Redesigning a four-helix minibinder against a bacterial cyclase/dehydrase

The target is a cyclase/dehydrase from Chthoniobacter, and the binder is an 88-residue minibinder.

Target sequence: MNLDSQYSFKSVGASIVVSARVEEVYTHWVHVEEFPHFMGAVREIRNMEDNRFYWRVERHGKEYESELQIVLRIPNRRMAWRTISGAESSGVVGFDPLAGDKTRVSFKMKYVPGAGWEDAEELLKRVTARLENFKTYVESISALKSEARK

Starting binder sequence: SYLLLIVVVYLQSELEKVLGRGSKEMKKAKKKFKKLEEKGDPEAVKKLLRKIMKEHLSEEEVDEIFKDAEARAQDMIDMMNEDDDDDQ

Predicted complex (target, then binder):
């Protein structure tokens, strides 16, 4: 019996509505220098060549590092990524314009359970918290722009 | 199509493993890929990738790399379409 040839992927997904235009929301998401503003405990983040990014974060007293690659960019609509190194995962972020200058942000990912990943419930909580932090971050910037124009 | 665009990204990463990240050959290939991409011709990029890989690998090895890249790209496309079925 050879169990090494059978992998079981898990999926998590969540969505949130951001009160800002899709162009603004997308631009903030893809600008990696802004990650520390809505992702906690980022110790290091670097742009690399070929649409790759390195990052190192701390969770529960442990450090985790990954190299990611963006494999698809559809401006203002979709961004897809995969791990190059670190805990294996891949995912898609969707950006859909809604009425009233709002945007639905959808995050979906597949991952391999085990070393480097939490259980599904904990991962979903972390993903949801990151989306909520992102919403707060972008909406605070959008509110400042609206106040400045008055 | 988006499938082909993703396949090309996966294949360029595989070529990078073959030629070496930062090698002169890889830098030259990237320039050619960029020119073809600017013309909107990802099929030409895919054909050039196969041609270059065949200079370094057997036909069977190249076929396996392409098959794997296409399977991975299809998984990504499927994920992009996954949420249309249900209650959101």
């Amino acid at each position: 019996m050879n169990l090494d040839s059978q992998y079981s992927f898990k999926s998590v997904g969540a969505s949130i509505v951001v009160s800002a235009r899709v162009e603004e929301v997308y631009t903030h998401w893809v600008h990696v220098e802004e990650f520390p503003h809505f992702m906690g405990a980022v110790r290091e983040i670097r742009n690399m060549e070929d649409n790759r990014f390195y990052w190192r974060v701390e969770r529960h007293g442990k450090e985790y590092e990954s190299e990611l690659q963006i494999v698809l960019r559809i401006p203002n609509r979709r961004m897809a990524w995969r791990t190059i190194s670190g805990a294996e995962s891949s995912g898609v972020v969707g950006f859909d314009p809604l009425a009233g200058d709002k945007t639905r942000v959808s995050f979906k990912m597949k991952y391999v359970p085990g070393a480097g990943w939490e259980d599904a419930e904990e991962l979903l909580k972390r993903v949801t918290a990151r989306l909520e932090n992102f919403k707060t971050y972008v909406e605070s910037i959008s509110a400042l722009k609206s106040e400045a124009r008055k | 199509s988006y499938l082909l665009l993703i396949v090309v990204v996966y294949l360029q990463s595989e070529l990078e493993k073959v030629l070496g990240r930062g090698s002169k050959e890889m830098k030259k290939a990237k320039k050619k890929f960029k020119k073809l991409e600017e013309k909107g011709d990802p099929e030409a990029v895919k054909k050039l990738l196969r041609k270059i890989m065949k200079e370094h690998l057997s036909e069977e090895e190249v076929d396996e790399i392409f098959k794997d890249a296409e399977a991975r790209a299809q998984d990504m496309i499927d994920m992009m379409n996954e949420d249309d079925d249900d209650d959101q």

Every structure and every binding outcome described here was computed, not measured in a laboratory.

The first candidate carried two substitutions in the binder's first helix, Leu5→Phe and Ile6→Val. In the starting design, Leu5 only grazed the target's Leu72, while Ile6 sat against target residues Val71 and Leu72. Introducing the pair was predicted to leave binding to the target about the same, so the starting design remained the parent. Val6 kept Leu72 but lost Val71, and Phe5 found no lasting contact. Valine is smaller than isoleucine but just as greasy, which may be why little changed.

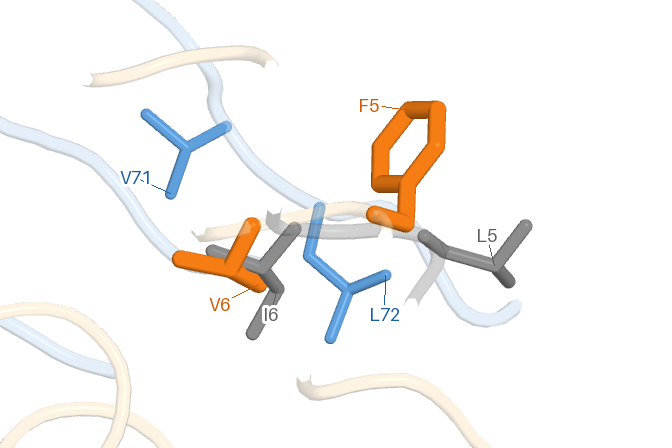
Close-up of Leu5→Phe and Ile6→Val near target residues Val71 and Leu72, with the old side chains in gray, the new ones in orange and the target's residues in blue. Throughout, dashed lines are the polar contacts of just the one model drawn; some don't hold up in repeat predictions, and the text doesn't count them.

The next candidate combined Glu16→Gln in the first helix with Met79→Asn in the fourth. Glu16 formed a salt bridge with the target's Arg52, although the target's Asp50, also negative, lay close by. Met79 covered Gly91, Lys108, Met109 and Lys110. With both substitutions engineered in, the target was predicted to find a looser partner, and the parent stayed. Gln16 hydrogen-bonded to Asp50 but gave up the salt bridge, Asn79 kept only Lys110, and the whole modelled pose shifted. Replacing a greasy side chain with a short polar one probably cost contact, though the two changes can't be separated.

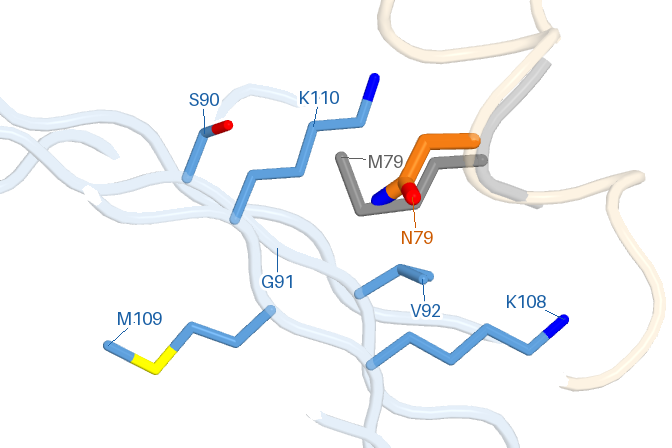
Close-up of Met79→Asn, with target residues Ser90, Gly91, Val92, Lys108, Met109 and Lys110.

Val9→Leu and Asp75→Trp came next. Val9, in the first helix, rested on the target's Gln69 and Val71; Asp75, in the fourth, just brushed Lys110. Edited this way, the binder was expected to bind the target less strongly, and the parent was kept. Trp75 did gain contact with Met109 and Lys110, and Leu9 held Val71. But the pose moved, and Ile6 lost both Val71 and Leu72. The likely lesson is that a large new side chain can gain local contact while the rest of the interface pays for it.

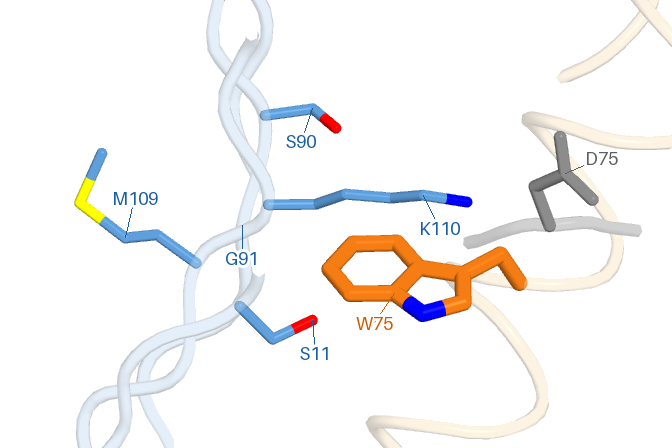
Close-up of Asp75→Trp, with target residues Ser11, Ser90, Gly91, Met109 and Lys110.

The following candidate paired Ser13→Ala in the first helix with Asp83→Met in the fourth. Ser13 hydrogen-bonded to the target's Gln69 and Arg82, while Asp83 had only a fleeting contact with Lys108. Scored against the parent, its modelled binding was judged better, and it became the new parent. Ala13 lost the hydrogen bonds, but Met83 settled against Arg78, Val92, Val93, Gly94, Ser106 and Lys108. Nearby, the binder's Asp84, Asp86 and Asp87 gained salt bridges to Arg78, Lys108 and Arg104. The broad new greasy contact at position 83 is the likeliest source of the gain, though Ser13→Ala was not tested alone.

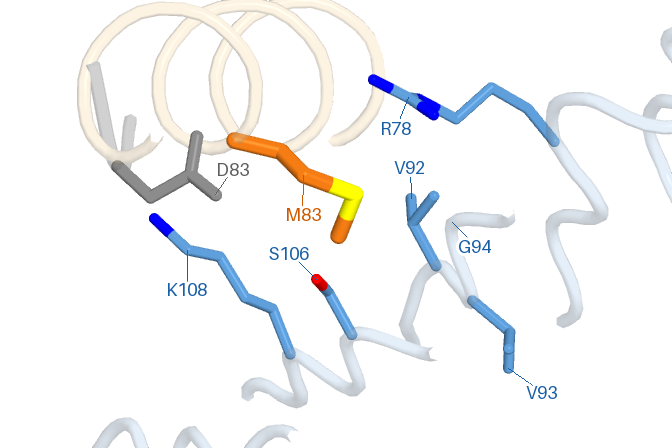
Close-up of Asp83→Met, with target residues Arg78, Val92, Val93, Gly94, Ser106 and Lys108.

On this new parent, Val9→Pro was combined with Lys39→Glu. Val9 still lay against Gln69 and Val71 of the target, and Lys39, in the second helix, touched nothing there. Affinity annotation for the pair: a predicted improvement over the parent, so both substitutions were carried forward. Pro9 kept Val71 and its backbone now hydrogen-bonded to Gln69. Tyr10 gained a backbone hydrogen bond to the target's Arg82, and Glu14 a salt bridge to the same residue. These added polar contacts may account for the gain; Glu39 made no contact, so any part it played is unexplained.

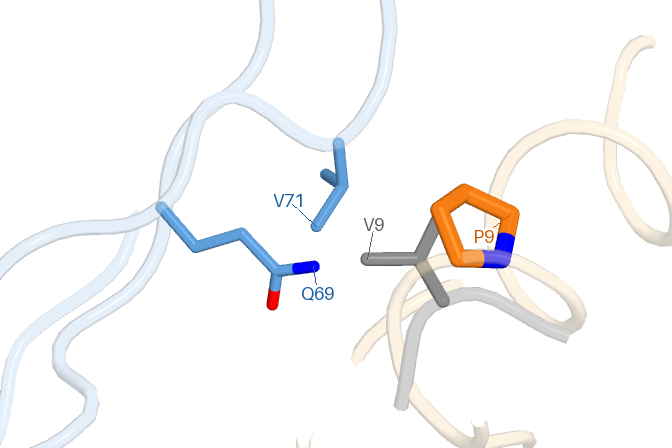
Close-up of Val9→Pro, with target residues Gln69 and Val71.

Two neighbors near the end of the fourth helix changed next, Asp86→Glu and Asp87→Ser. In the parent, Asp86 had no steady contact, while Asp87 formed a salt bridge with the target's Arg104 but sat near the negative Asp96. The annotation for this pair read affinity-enhancing, again as a prediction, and the candidate became the parent. Glu86 formed a salt bridge with Lys108, and Ser87 hydrogen-bonded to both Asp96 and Arg104. A plausible reading is that a longer acid reached the lysine while a neutral side chain removed the repulsion from Asp96.

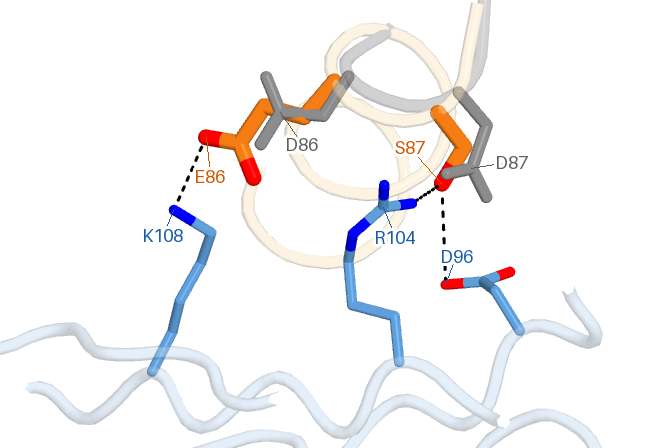
Close-up of Asp86→Glu and Asp87→Ser, with target residues Asp96, Arg104 and Lys108.

Met79→Leu was then tried with Glu86→Asp. Met79 now covered Gly91, Val92, Lys108, Met109 and Lys110 of the target, and Glu86 held its salt bridge with Lys108. Introducing the two was predicted to lower binding to the target, and the parent stayed. Oddly, both new residues kept those contacts. The losses lay elsewhere: Tyr10's backbone hydrogen bond and Glu14's salt bridge, both to Arg82, and Tyr2's contact with Leu72. The local contacts alone do not explain the result.

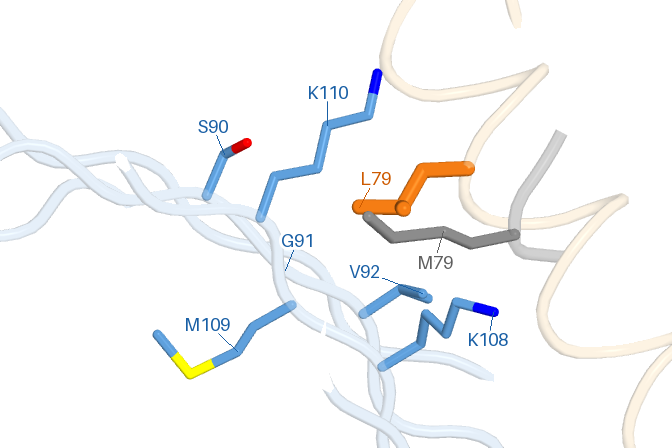
Close-up of Met79→Leu, with target residues Ser90, Gly91, Val92, Lys108, Met109 and Lys110.

Another candidate revisited the end of the fourth helix with Glu86→Val and Ser87→Ala, replacing the salt bridge to Lys108 and the hydrogen bonds to Asp96 and Arg104. If these were engineered in, the model expected the target to find the binder a looser partner; the parent was unchanged. Val86 had no steady contact, and Ala87 merely skimmed Arg104. Neither greasy side chain can form the charged or polar contacts it replaced, which probably matters beside such charged target residues.

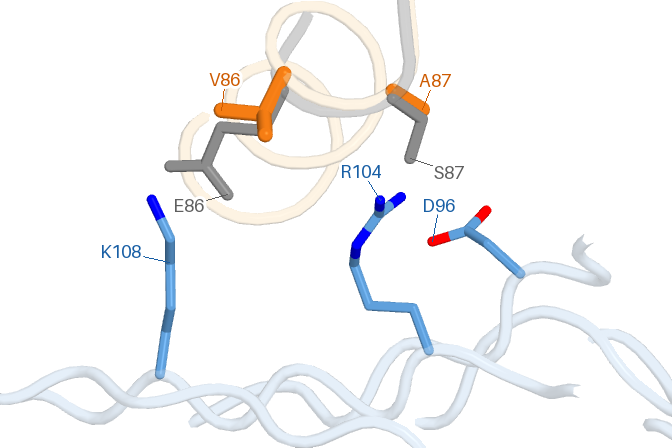
Close-up of Glu86→Val and Ser87→Ala, with target residues Asp96, Arg104 and Lys108.

Ala13→Ser and Met83→Asp restored the starting residues at both positions. Ala13 lay lightly near Arg52, Gln69, Arg82 and Ile84, while Met83 covered Arg78, Val92, Gly94, Ser106 and Lys108. So edited, the binder was predicted to bind the target far less strongly, and the parent was retained. Ser13 regained a hydrogen bond to Arg82, but Asp83 had only slight contact with Lys108. The lost greasy contact at 83 is again the likelier cause, although the two positions moved together both times.

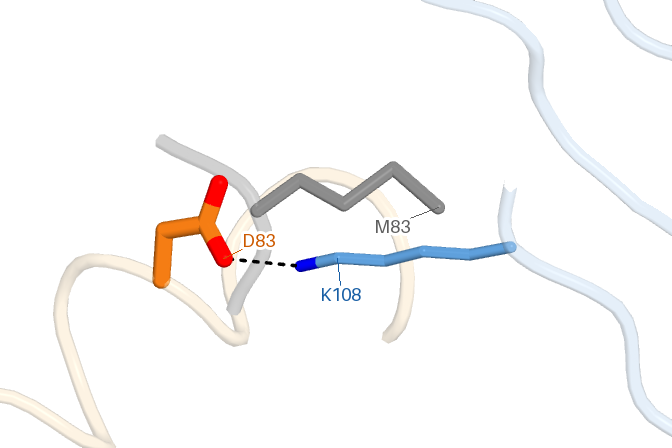
Close-up of Met83→Asp, with the old binder laid onto the new pose and target residue Lys108 shown.

The next candidate joined Glu14→Asp in the first helix to Arg21→Thr in the loop after it. Glu14 paired with the target's Arg82; Arg21 formed a salt bridge with Glu67, despite lying near the positive Arg52. Scored against the parent, its modelled binding was judged much worse, and the parent stayed. Neither new residue held a steady contact. Two salt bridges had vanished, a reasonable though unproven explanation for the size of the drop.

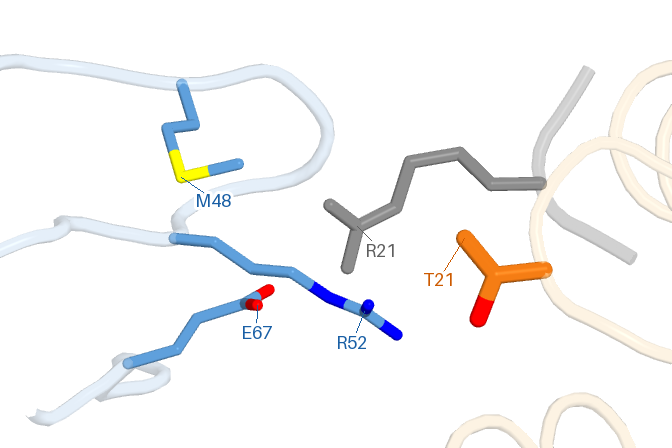
Close-up of Arg21→Thr, with target residues Met48, Arg52 and Glu67.

Tyr10→Phe, in the first helix, was tested with Met80→Ile, in the fourth. Tyr10 touched Val71 and Arg82 and made a backbone hydrogen bond to Arg82; Met80 covered Leu72, Arg78 and Val92. Affinity annotation for this pair: a large predicted decline from the parent, which was kept. Phe10 retained only Arg82, and Ile80 only Val92. Pro9 and Glu14 also lost their polar contacts with Gln69 and Arg82. Less contact on both helices fits the decline, but neither change can be singled out.

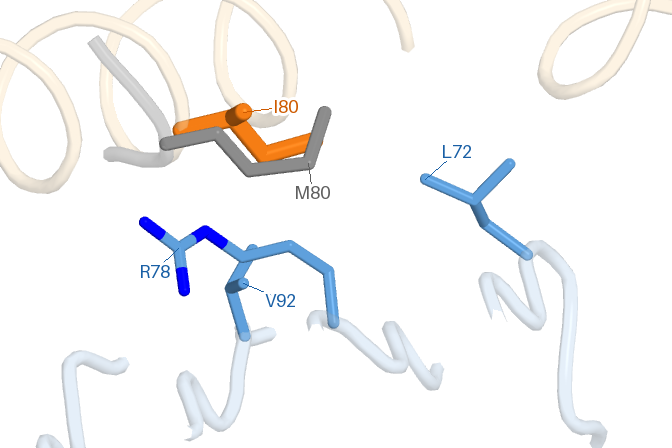
Close-up of Met80→Ile, with target residues Leu72, Arg78 and Val92.

Ile6→Lys came with Asp68→Glu in the fourth helix. Ile6 lay against Val71 and Leu72, and Asp68 had no steady contact. The annotation read strongly affinity-reducing, as predicted, and the parent stayed. Glu68 gained a hydrogen bond to the target's Ser5, but Lys6 kept only Leu72, and the backbone bonds from Pro9 and Tyr10 disappeared. A charged side chain probably fits poorly against such a greasy patch.

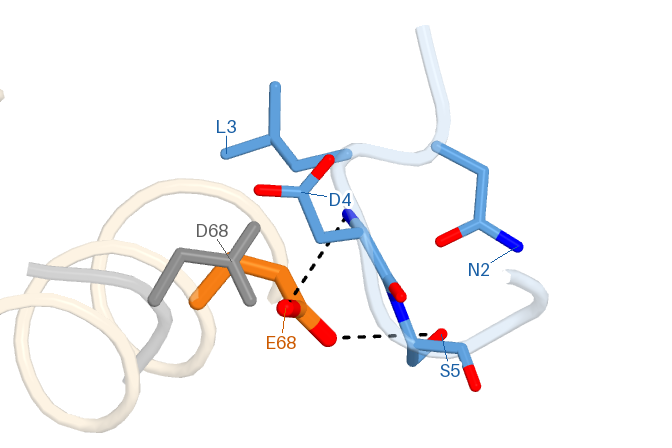
Close-up of Asp68→Glu, with target residues Asn2, Leu3, Asp4 and Ser5.

Met79→Trp and Met83→Ser altered two methionines with broad contact: Met79 across Gly91, Val92 and Lys108 to Lys110, and Met83 across Arg78, Val92, Gly94, Ser106 and Lys108. Introducing both was predicted to lower binding sharply, so the parent remained. Trp79 kept all its old contacts and added hydrogen bonds, one to Ser11 and one from its backbone to Lys108. Ser83 kept nothing. The loss at 83 offers the simpler explanation, since serine is small and polar, but the tryptophan may have contributed.

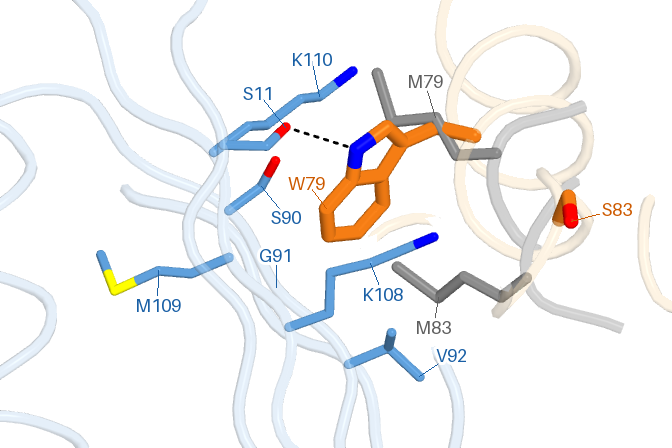
Close-up of Met79→Trp and Met83→Ser, with the old binder laid onto the new pose and target residues Ser11, Ser90, Gly91, Val92, Lys108, Met109 and Lys110.

Arg72→Lys and Glu82→Asn followed, both in the fourth helix. Arg72 lay on the target's Phe9, with the positive Lys110 nearby, and Glu82 formed a salt bridge with Lys108. With these engineered in, the target was expected to find a much looser partner; the parent stayed. Lys72 lost its steady contact, and Asn82 made only a backbone hydrogen bond to Lys108. Asparagine carries no charge, so the salt bridge could not survive, which may explain part of the fall.

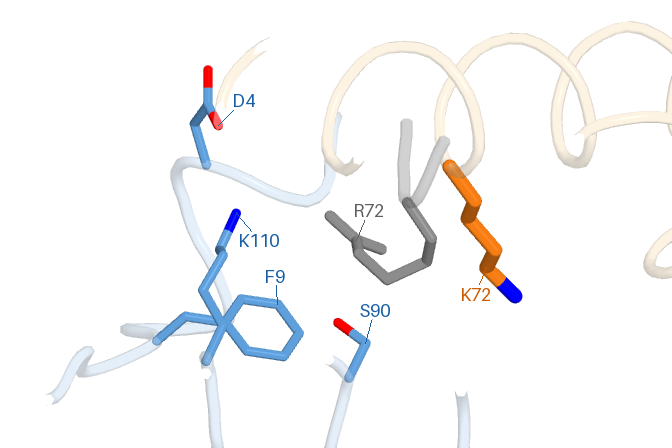
Close-up of Arg72→Lys, with target residues Asp4, Phe9, Ser90 and Lys110.

Arg72→Lys returned with Met76→Ile, also in the fourth helix. Met76 covered Val71, Ala80, Arg82 and Val92, and Arg72 again lay on Phe9. The binder so edited was predicted to bind the target less strongly, leaving the parent in place. Ile76 touched only Ala80 and Ser90, and Lys72 barely met the target's Glu88. The branched isoleucine probably covered this surface less well than the longer, flexible methionine.

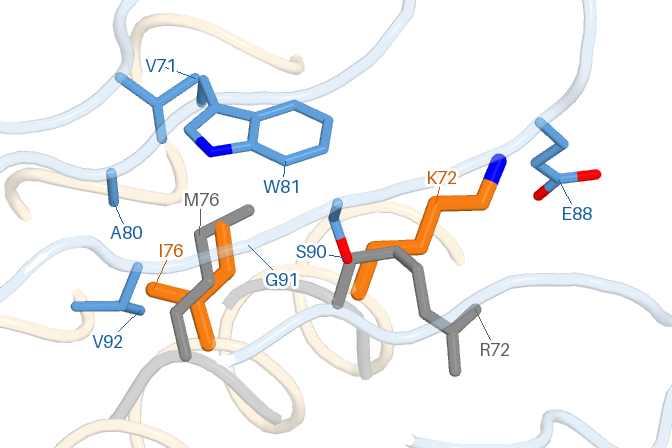
Close-up of Met76→Ile and Arg72→Lys, with target residues Val71, Ala80, Trp81, Glu88, Ser90, Gly91 and Val92.

Arg21→Ser was joined to Glu82→Ile, replacing salt bridges to the target's Glu67 and Lys108 respectively. Scored against the parent, its modelled binding was judged worse, and the parent was kept. Ser21 made no steady contact, while Ile82 rested on Lys108 without any charge to pair with it. Loss of the two salt bridges is the likely reason.

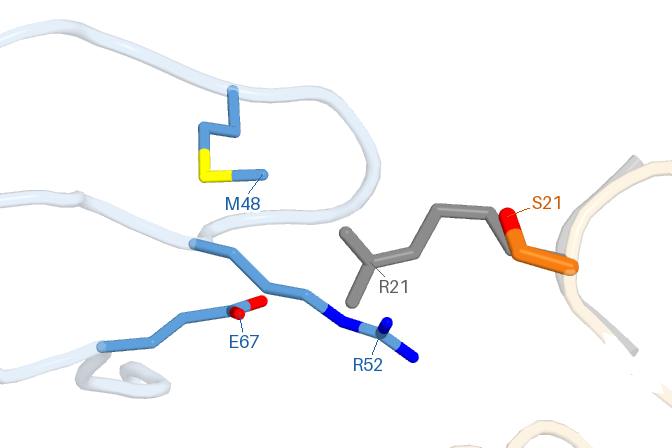
Close-up of Arg21→Ser, with target residues Met48, Arg52 and Glu67.

Pro9→Leu was tried with Glu86→Gln. Pro9 touched Val71 and made its backbone hydrogen bond to Gln69, while Glu86 paired with Lys108. Affinity annotation: a large predicted decline from the parent, which stayed. Leu9 kept Val71 but not the backbone bond, and Gln86, now uncharged, had no steady contact. Lys17 also lost its contacts with Ile84. Both substitutions removed a polar contact, so the blame cannot be divided.

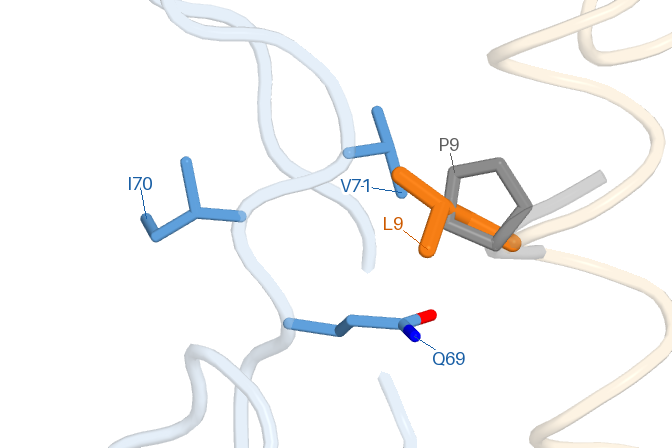
Close-up of Pro9→Leu, with target residues Gln69, Ile70 and Val71.

Glu14→Lys and Lys17→Arg changed two charged residues in the first helix. Glu14 paired with Arg82; Lys17 touched Ile84 and hydrogen-bonded to its backbone, though it lay near the positive Arg82. The annotation was strongly affinity-reducing, as a prediction, and the parent stayed. Neither new side chain kept a steady contact. Lys14 puts a positive charge where the target already has one, so repulsion is a fair inference.

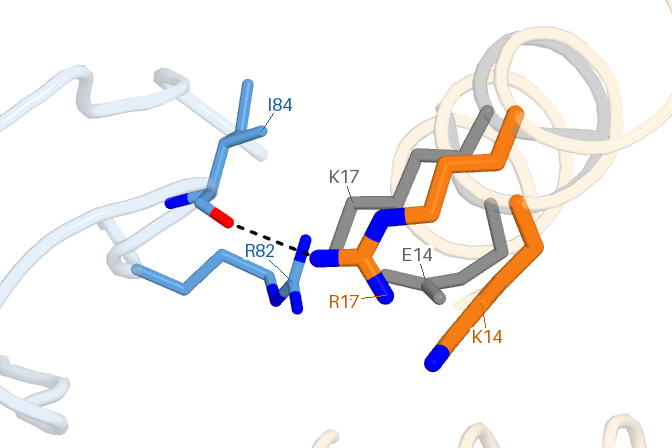
Close-up of Glu14→Lys and Lys17→Arg, with target residues Arg82 and Ile84.

The last candidate carried Met79→Ile and Met80→Asp. Met79 spanned Gly91, Val92, Lys108, Met109 and Lys110, and Met80 covered Leu72, Arg78 and Val92. Introducing the two was predicted to lower binding greatly, and the parent was kept. Ile79 held only Val92, Lys108 and Lys110. Asp80 gained a salt bridge with Arg78 but lost Leu72 and Val92, a trade that probably cost more greasy contact than the charge repaid.

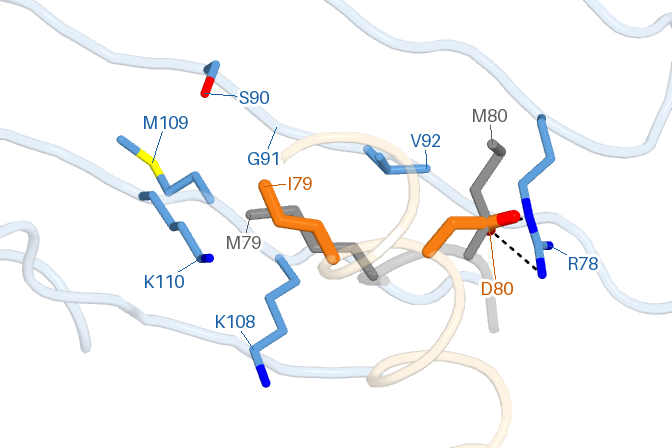
Close-up of Met79→Ile and Met80→Asp, with target residues Arg78, Ser90, Gly91, Val92, Lys108, Met109 and Lys110.

The best design overall was therefore the one carrying Ser13→Ala, Asp83→Met, Val9→Pro, Lys39→Glu, Asp86→Glu and Asp87→Ser. It was predicted to bind far better than the starting design.

Best binder sequence: SYLLLIVVPYLQAELEKVLGRGSKEMKKAKKKFKKLEEEGDPEAVKKLLRKIMKEHLSEEEVDEIFKDAEARAQDMIDMMNEMDDESQ

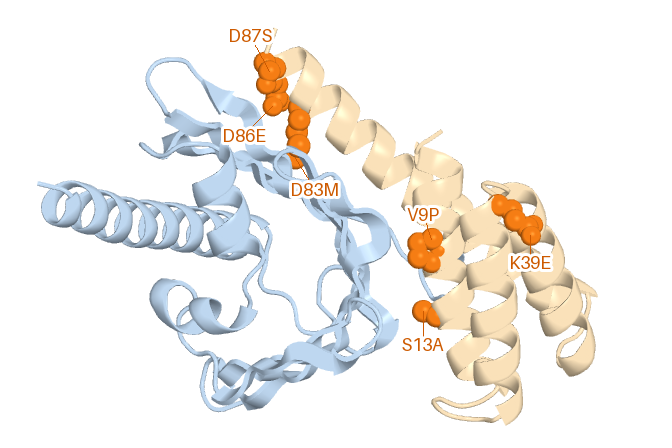
The whole final complex, with the target in pale blue, the binder in pale orange and the side chains that differ from the start as orange spheres.

For this target, the predictions favor a binder with greasy side chains at its center and well-placed charges around them. In the fourth helix, methionines at 76, 79, 80 and 83 cover a surface that includes the target's Leu72, Ala80, Val92 and the greasy parts of its lysines and arginines. Every replacement of these methionines scored worse, though always alongside another change. In the first helix, position 6 tolerated valine in place of isoleucine, but the candidate with lysine there fell sharply. Proline was favored over valine or leucine at position 9, with the same caution about paired changes.

The target's positive residues call for acids: Glu14 for Arg82, Glu16 for Arg52, Glu82 and Glu86 for Lys108. Arg21 suits the target's Glu67. At position 87, near both Asp96 and Arg104, a small polar serine was favored over aspartate or alanine. The predictions advise against removing these charges, placing polar or charged groups in the methionine surface, or adding bulk merely to gain a local contact. Because every candidate changed two residues at once, these are working preferences, and single substitutions would be needed to settle each one.